User: The target is a bacterial acyl dehydratase.

Target sequence: MKKTDKAAHVLIGGGMHFEEFTLGYCFRTRGRTVTEADLVNFVNLAWFTEELFTNTEDREGMLLKGRVVPGALVYSFAEGLLMPSMQDTGMAFLGAEIKIPASTCVGDTIHVECEVIMVRPSSKPGRGVVQTMNQVVNQKGDVVLTYNPTRLIKARS

Starting minibinder: SSEFDRVVRELQALARRYGAQFEASLDGGRLSMKIRFDEETNTLSSSETVALIIFLLVRLERLRQ

Modelled complex:
Amino acid sequence: MKKTDKAAHVLIGGGMHFEEFTLGYCFRTRGRTVTEADLVNFVNLAWFTEELFTNTEDREGMLLKGRVVPGALVYSFAEGLLMPSMQDTGMAFLGAEIKIPASTCVGDTIHVECEVIMVRPSSKPGRGVVQTMNQVVNQKGDVVLTYNPTRLIKARS
Amino acid sequence: SSEFDRVVRELQALARRYGAQFEASLDGGRLSMKIRFDEETNTLSSSETVALIIFLLVRLERLRQ
């Protein structure tokens, strides 16, 4: 065998393929702490100027602790944390229902817990449709956001 | 509220331009939204869809004031 048989560098860090998402399969992400810098950057970018997101002093009569983070930021972090599961295999986002049952504050650490609740073949070969139930969970075990994304995922074959 | 309903209709019209069906509700101060794209006709990338969802969430969360 000649030079063409030398092993090429193996690409690592690719996402999961359609066949790996079996009904009832559960997986989770690493955690990420929401920092004050994250909140300030997001608020400035999105022009969330509401006192609830920018004022650190007013907690009288409120049930919230600390500086509240927009649900949109929590969703953004959740999708970012899930990126390794779909690196190069996530072909399309087909929809979701999103609910925000509780607040997130600066200093909270969140991760995403996922369960595959639906799998089906796509209308075209080489890909399939996967839906998961996702719960964004903080360090106290509270669910702060839920969503059930339906995604088009690349198949191995 | 009538303002919430008006903004949701505006966002529904926006979502339709991207080929999406959009719904939202505010029940007891709890926001929920639902968005769906047609597998056959959807031309948005996953990142474009995430950006749209982020934008919609921002618009709706402002209404909770």

Every structure and binding verdict here comes from computation, not measurement.

The incumbent, meaning the best design so far, is the starting binder. Is there any predicted binding penalty from giving it E39D, S46G and I54V?

Reply: None, and no bonus either, so the incumbent stays. In the binder's loop, D39 gives up E39's salt bridge to target R120 and hydrogen bonds to S122 and S123. In its second helix, G46 loses the bond to target A92, and V54 keeps target F42 and Y75 but not S76. The pose shifts, and the contacts don't explain why these losses are tolerated.

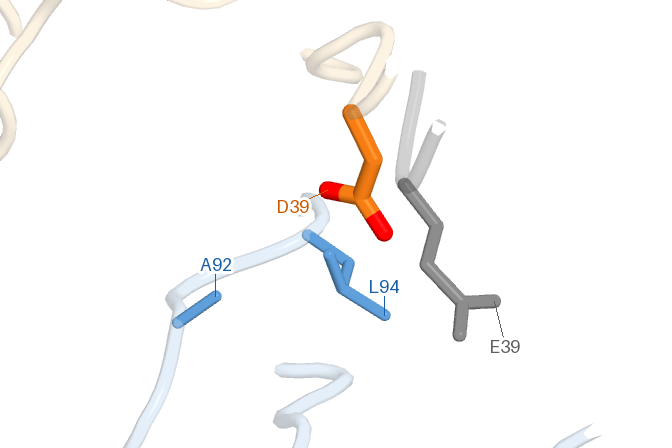
E39D near target A92 and L94, with the old binder laid onto the new pose, the old side chain gray, the new one orange and target residues blue. Here and below, any dashes link polar atoms that lie close in one sampled model; some don't hold up in repeat predictions, and the text doesn't count them.

User: My colleague expects the R30E variant to bind more poorly than the incumbent. Is that true?

Reply: No, predicted binding is comparable. On the binder's second strand, R30 only grazes target P101, and glutamate only grazes K99, I100 and P101. Charge probably matters little at this fringe position.

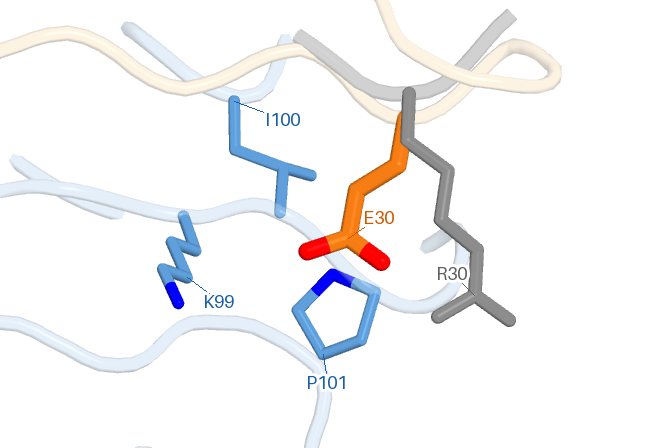
R30E beside target K99, I100 and P101.

User: Tag the F37Y variant: better, worse or tie?

Reply: Worse, by a large predicted margin. Both rings lie against target L94, and the backbone hydrogen bond to it survives, though binder E39 loses its bond to the S123 backbone. That hardly explains the drop; the added hydroxyl may be hard to accommodate.

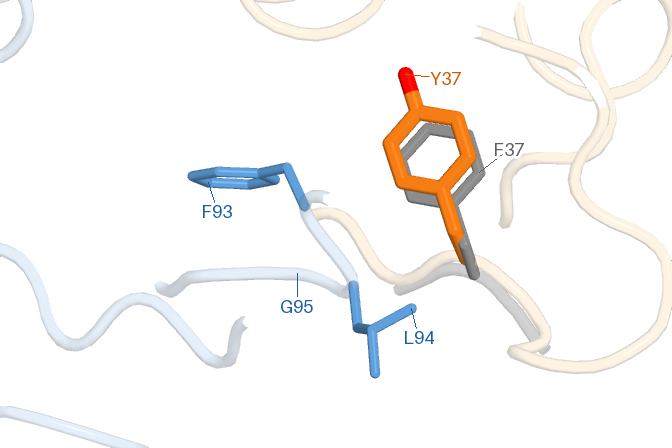
F37Y with target F93, L94 and G95.

User: Evaluate M33S: better binder, worse binder or equivalent?

Reply: A much worse binder in the prediction. Serine keeps the strand's backbone bond to target I98 but loses methionine's side-chain contact with it. Binder E61 and R62 also lose hydrogen bonds to the target backbone. Strand pairing seems to need hydrophobic bulk here.

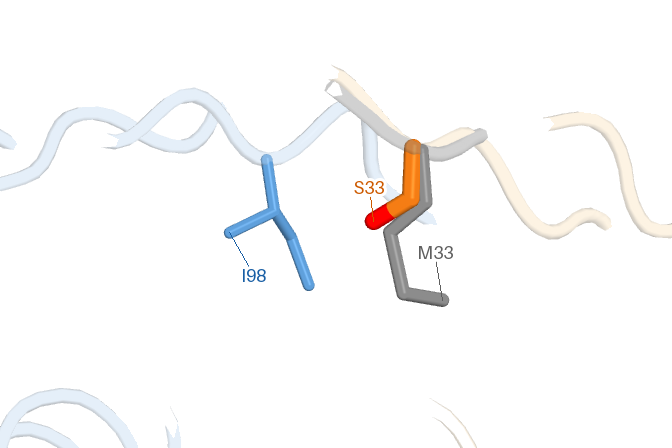
M33S beside target I98.

User: What does I54Y do to binding?

Reply: It weakens predicted binding. I54 nestles against target F42, Y75 and S76, while tyrosine touches F42 and A72. Binder V50 and V58 lose contacts too, suggesting that the ring is too bulky for the helix to sit snugly.

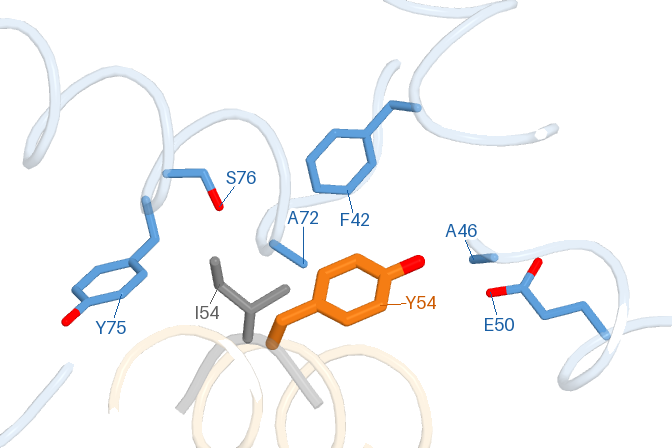
I54Y among target F42, A72, Y75 and S76.

User: Is the variant with L31K, S32R and R36M a stronger binder?

Reply: No, it's predicted to be weaker. Along the binder's strand, R32 gains a salt bridge to target E97 and rests on K99, while positions 31 and 36 remain peripheral. Elsewhere, binder E39 loses its bond to target S123, and V50 leaves target E79. The new salt bridge doesn't rescue the combination, and no single edit can be blamed.

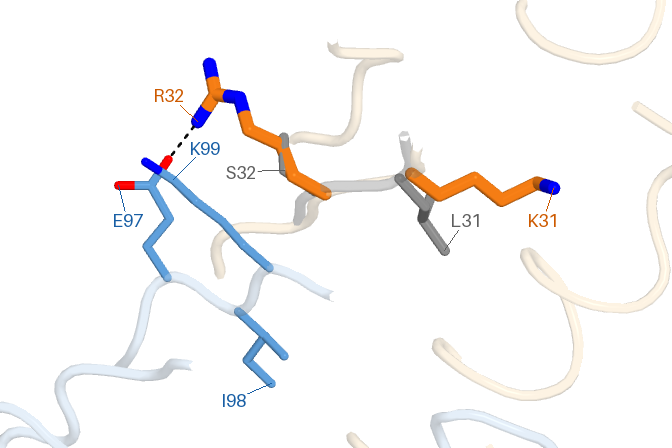
S32R and L31K by target E97, I98 and K99.

User: Any binding penalty from I54V with E61L?

Reply: Yes, a predicted penalty. Binder E61 hydrogen-bonds to the backbone of target G71 and A72. Leucine touches G71 and I100 but cannot make those bonds, and V54 keeps only target F42. Since I54V appears earlier in a tie, E61L is the likelier cause, though it isn't isolated.

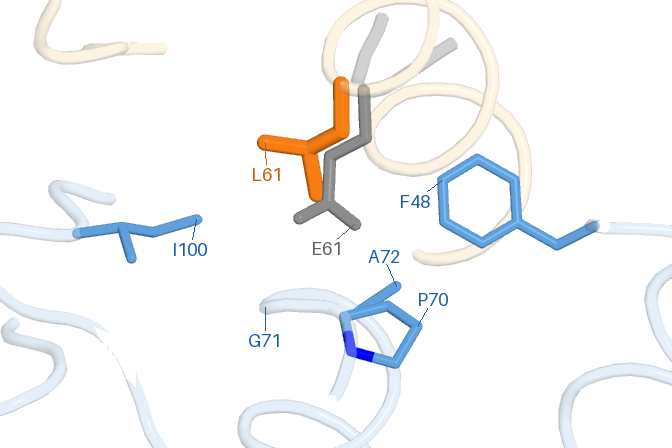
E61L near target F48, P70, G71, A72 and I100.

User: Is my colleague right to expect poorer binding from the variant with M33L, S46P and V50E?

Reply: No, it's predicted to bind more strongly and becomes the incumbent, with all three edits. L33 keeps the backbone bond to target I98, with less side-chain contact. P46 gives up serine's bond to target A92 and just brushes M91 and A92. Binder E50 hydrogen-bonds to target Y75, though it sits near the like-charged E79. Meanwhile, binder F37 gains target F93 and L57 gains I98. The credit can't be divided among the edits.

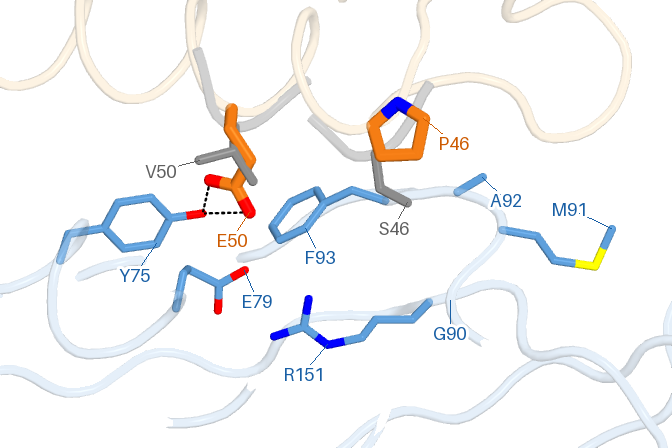
V50E and S46P with target Y75, E79, M91 and A92.

User: Better, worse or tie for R30Y, I54Y and R62K together?

Reply: Worse, and the predicted drop is large. Y30 lies on target P101 as arginine does. Y54 keeps target F42 but loses Y75, and K62 loses arginine's contacts with target E51 and F53. I54Y hurts on its own, so it plausibly contributes here.

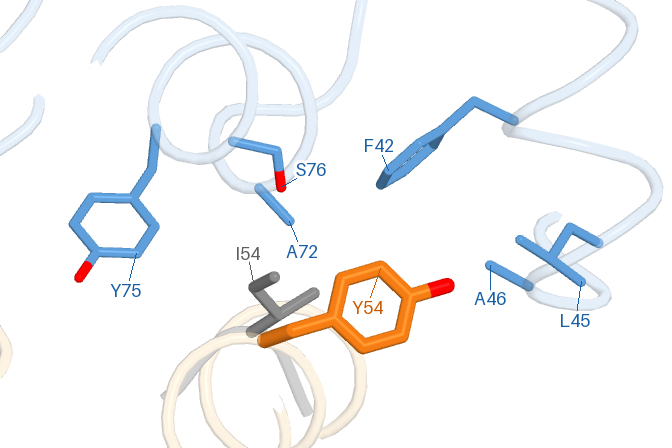
I54Y with target F42, A46, A72, Y75 and S76.

User: How do you evaluate P46N, R62E and Q65F as a set?

Reply: Equivalent in the prediction, so the incumbent stands. N46 hydrogen-bonds to the backbone of target G90 and F93. E62 trades target E51 and F53 for F48, and the binder's terminal F65 finds no lasting partner. Either these positions are tolerant or gains and losses cancel.

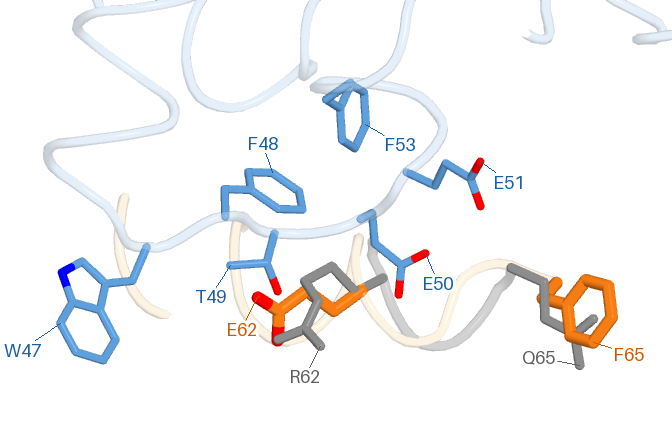
R62E and Q65F near target F48, E51 and F53.

User: What do L33Q, L57Y and R62E do to binding?

Reply: They sharply weaken predicted binding, leaving no reliable pose from which to read new contacts. In the incumbent, L33 pairs with target I98, and L57 fits against A72, Y75 and I98. With R62E already seen in a tie, I suspect polarity at 33, bulk at 57, or both.

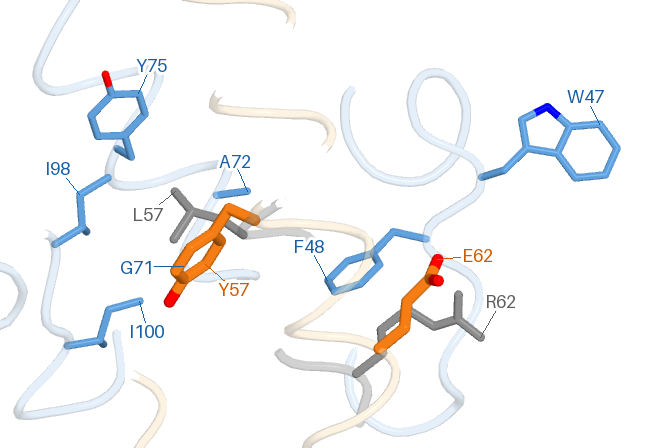
L57Y and R62E with target F48, A72, Y75 and I98.

User: Does the R30L variant bind more strongly?

Reply: No, it's expected to bind about as well. Leucine rests on target P101 just as arginine does, again suggesting that this position has little preference.

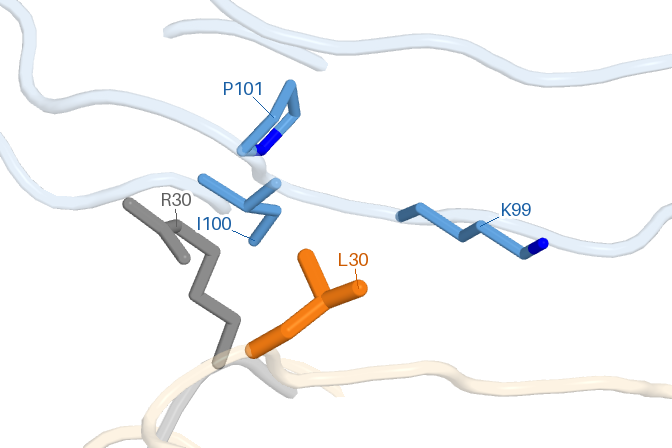
R30L next to target K99, I100 and P101.

User: Does N42Q carry a binding penalty?

Reply: None; it's a predicted bonus, and Q42 joins the incumbent. In the binder's loop, N42 has no consistent target partner. Glutamine, one methylene longer, hydrogen-bonds to the backbone of target F93 and leans on L94, so the extra reach probably accounts for the gain. Binder L33 also settles against target I98, while binder E50 loses its hold on Y75.

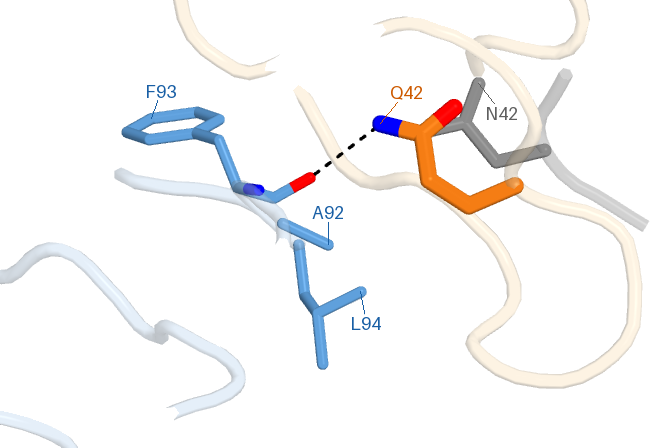
N42Q by target A92, F93 and L94.

User: My colleague thinks L31E, L33N and E39A together bind more poorly than the incumbent. Do they?

Reply: Yes, far more poorly in the prediction. E31 stays peripheral, but N33 loses both the backbone bond and the packing with target I98. A39 loses the links to target R120 and S122. The strand and loop appear to loosen together, and a polar residue at 33 echoes the M33S result.

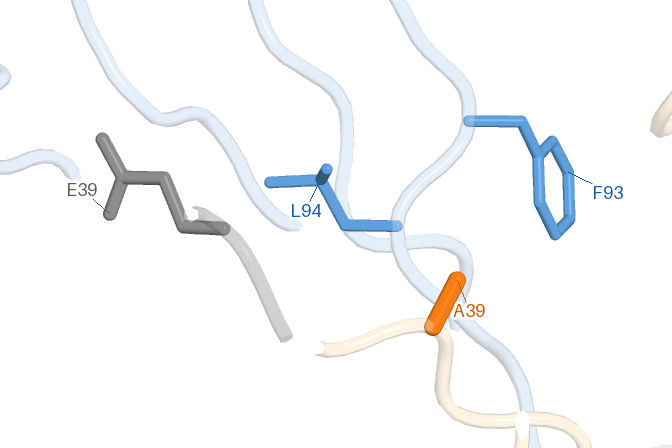
E39A near target F93 and L94, with the old binder laid onto the new pose.

User: Which tag fits the variant with E39L, L57Q and R62K?

Reply: Worse, with a large predicted loss. L39 touches target L94 and L152 but cannot bond to R120 or S122. Q57 keeps target A72 and loses Y75, putting an amide on a largely nonpolar surface. K62 gains a salt bridge to the target's E50, which apparently cannot offset the rest.

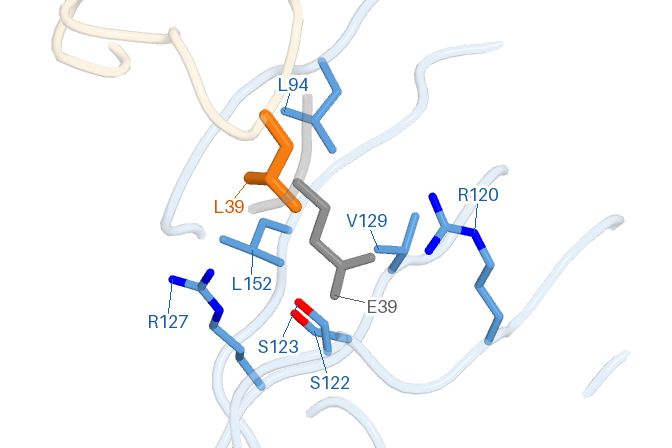
E39L among target L94, R120, S122 and L152.

User: Evaluate I35K: better, worse or equivalent?

Reply: A far worse binder, as modelled, with no dependable pose. I35 sits mid-strand, its backbone bonded to target A96. Lysine could make that same bond, so the problem is probably its charge in a hydrophobic spot, whether at the interface or within the binder's fold.

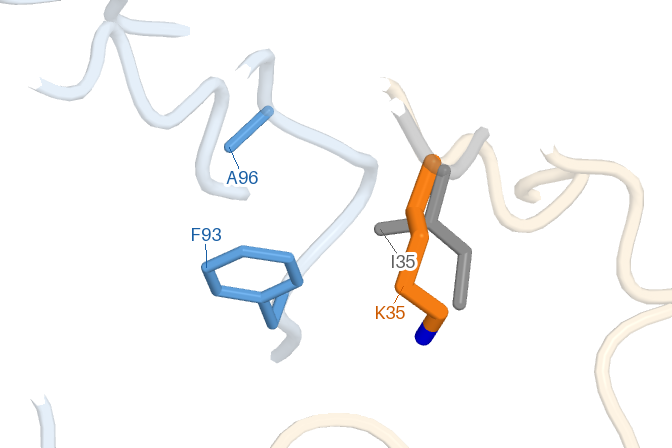
I35K with target F93 and A96.

User: What effect do E50V and L57M have on binding?

Reply: They strengthen predicted binding, and both enter the incumbent. The binder's E50 only skims target Y75, S76 and E79; restoring valine gives close contact with E79 and removes a like charge. M57 keeps leucine's contacts with target A72 and Y75 and adds G71 and I98, perhaps because its flexible chain fits better. Either edit, or both, could be responsible.

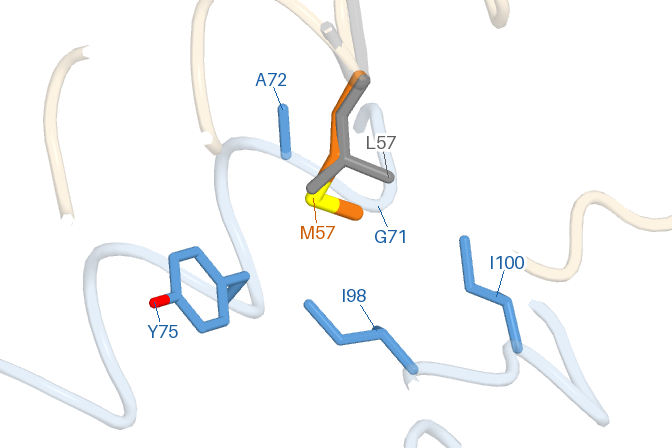
L57M among target G71, A72, Y75, I98 and I100.

User: Is the variant with R36D and E39N a stronger binder?

Reply: No, the prediction has it weaker. Position 36 only brushes target L94 and G95 with either side chain. N39 stays on L94 but loses the R120 salt bridge and S122 hydrogen bond, and binder Q42 slips off L94. Losing the charge at 39 is a plausible cause, though R36D may contribute.

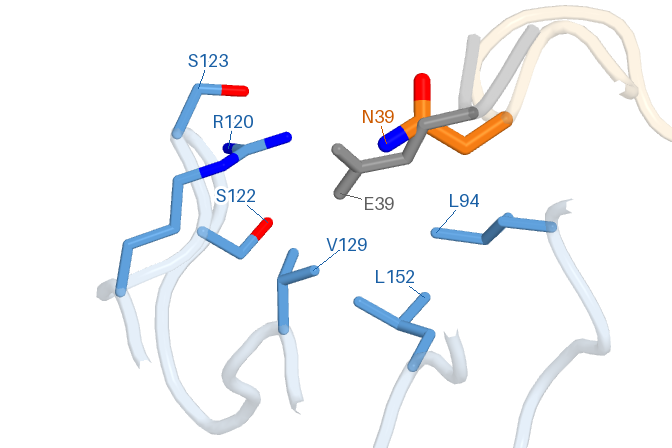
E39N with target L94, R120 and S122.

User: Which design is best overall, and what does this target want from a binder?

Reply: The best carries M33L, N42Q, S46P and L57M. It has a confidently modelled interface and is predicted to bind far better than the start.

Final sequence: SSEFDRVVRELQALARRYGAQFEASLDGGRLSLKIRFDEETQTLSPSETVALIIFLMVRLERLRQ

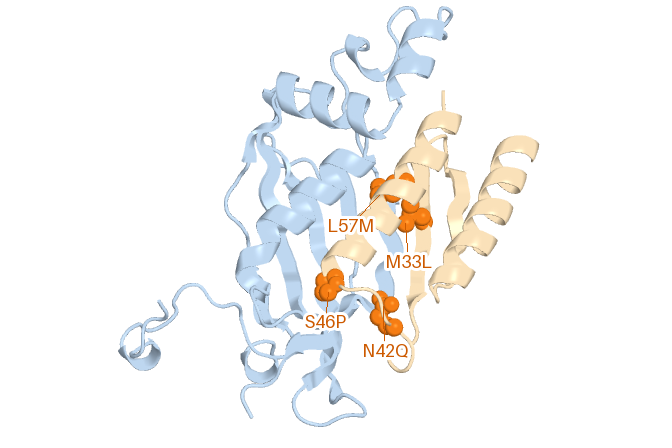
The whole final complex, with the target pale blue, the binder pale orange and side chains that differ from the start as orange spheres.

The predictions favor a binder strand whose positions 33, 35 and 37 pair with the backbone of target I98, A96 and L94. These positions suit hydrophobic side chains: leucine or methionine at 33, isoleucine at 35 and phenylalanine at 37. In the following loop, they favor glutamine at 42, reaching target F93 and L94, and an acid at 39. Glutamate there pairs with target R120, although the tie involving aspartate suggests that this bridge isn't indispensable.

On the helix, the favored residues are nonpolar and moderately sized: V50, I53, I54, M57 and V58 cover the target surface around F42, A72, Y75 and E79, with E61 bonding to the backbone of target G71 and A72. Binder position 30 is tolerant, and 46 and 62 may be too.

The predictions argue against serine at 33, lysine at 35 and tyrosine at 37 or 54. Less certainly, because these edits come in combinations, they also disfavor amides at 33, tyrosine or glutamine at 57, and uncharged replacements at 39 or 61.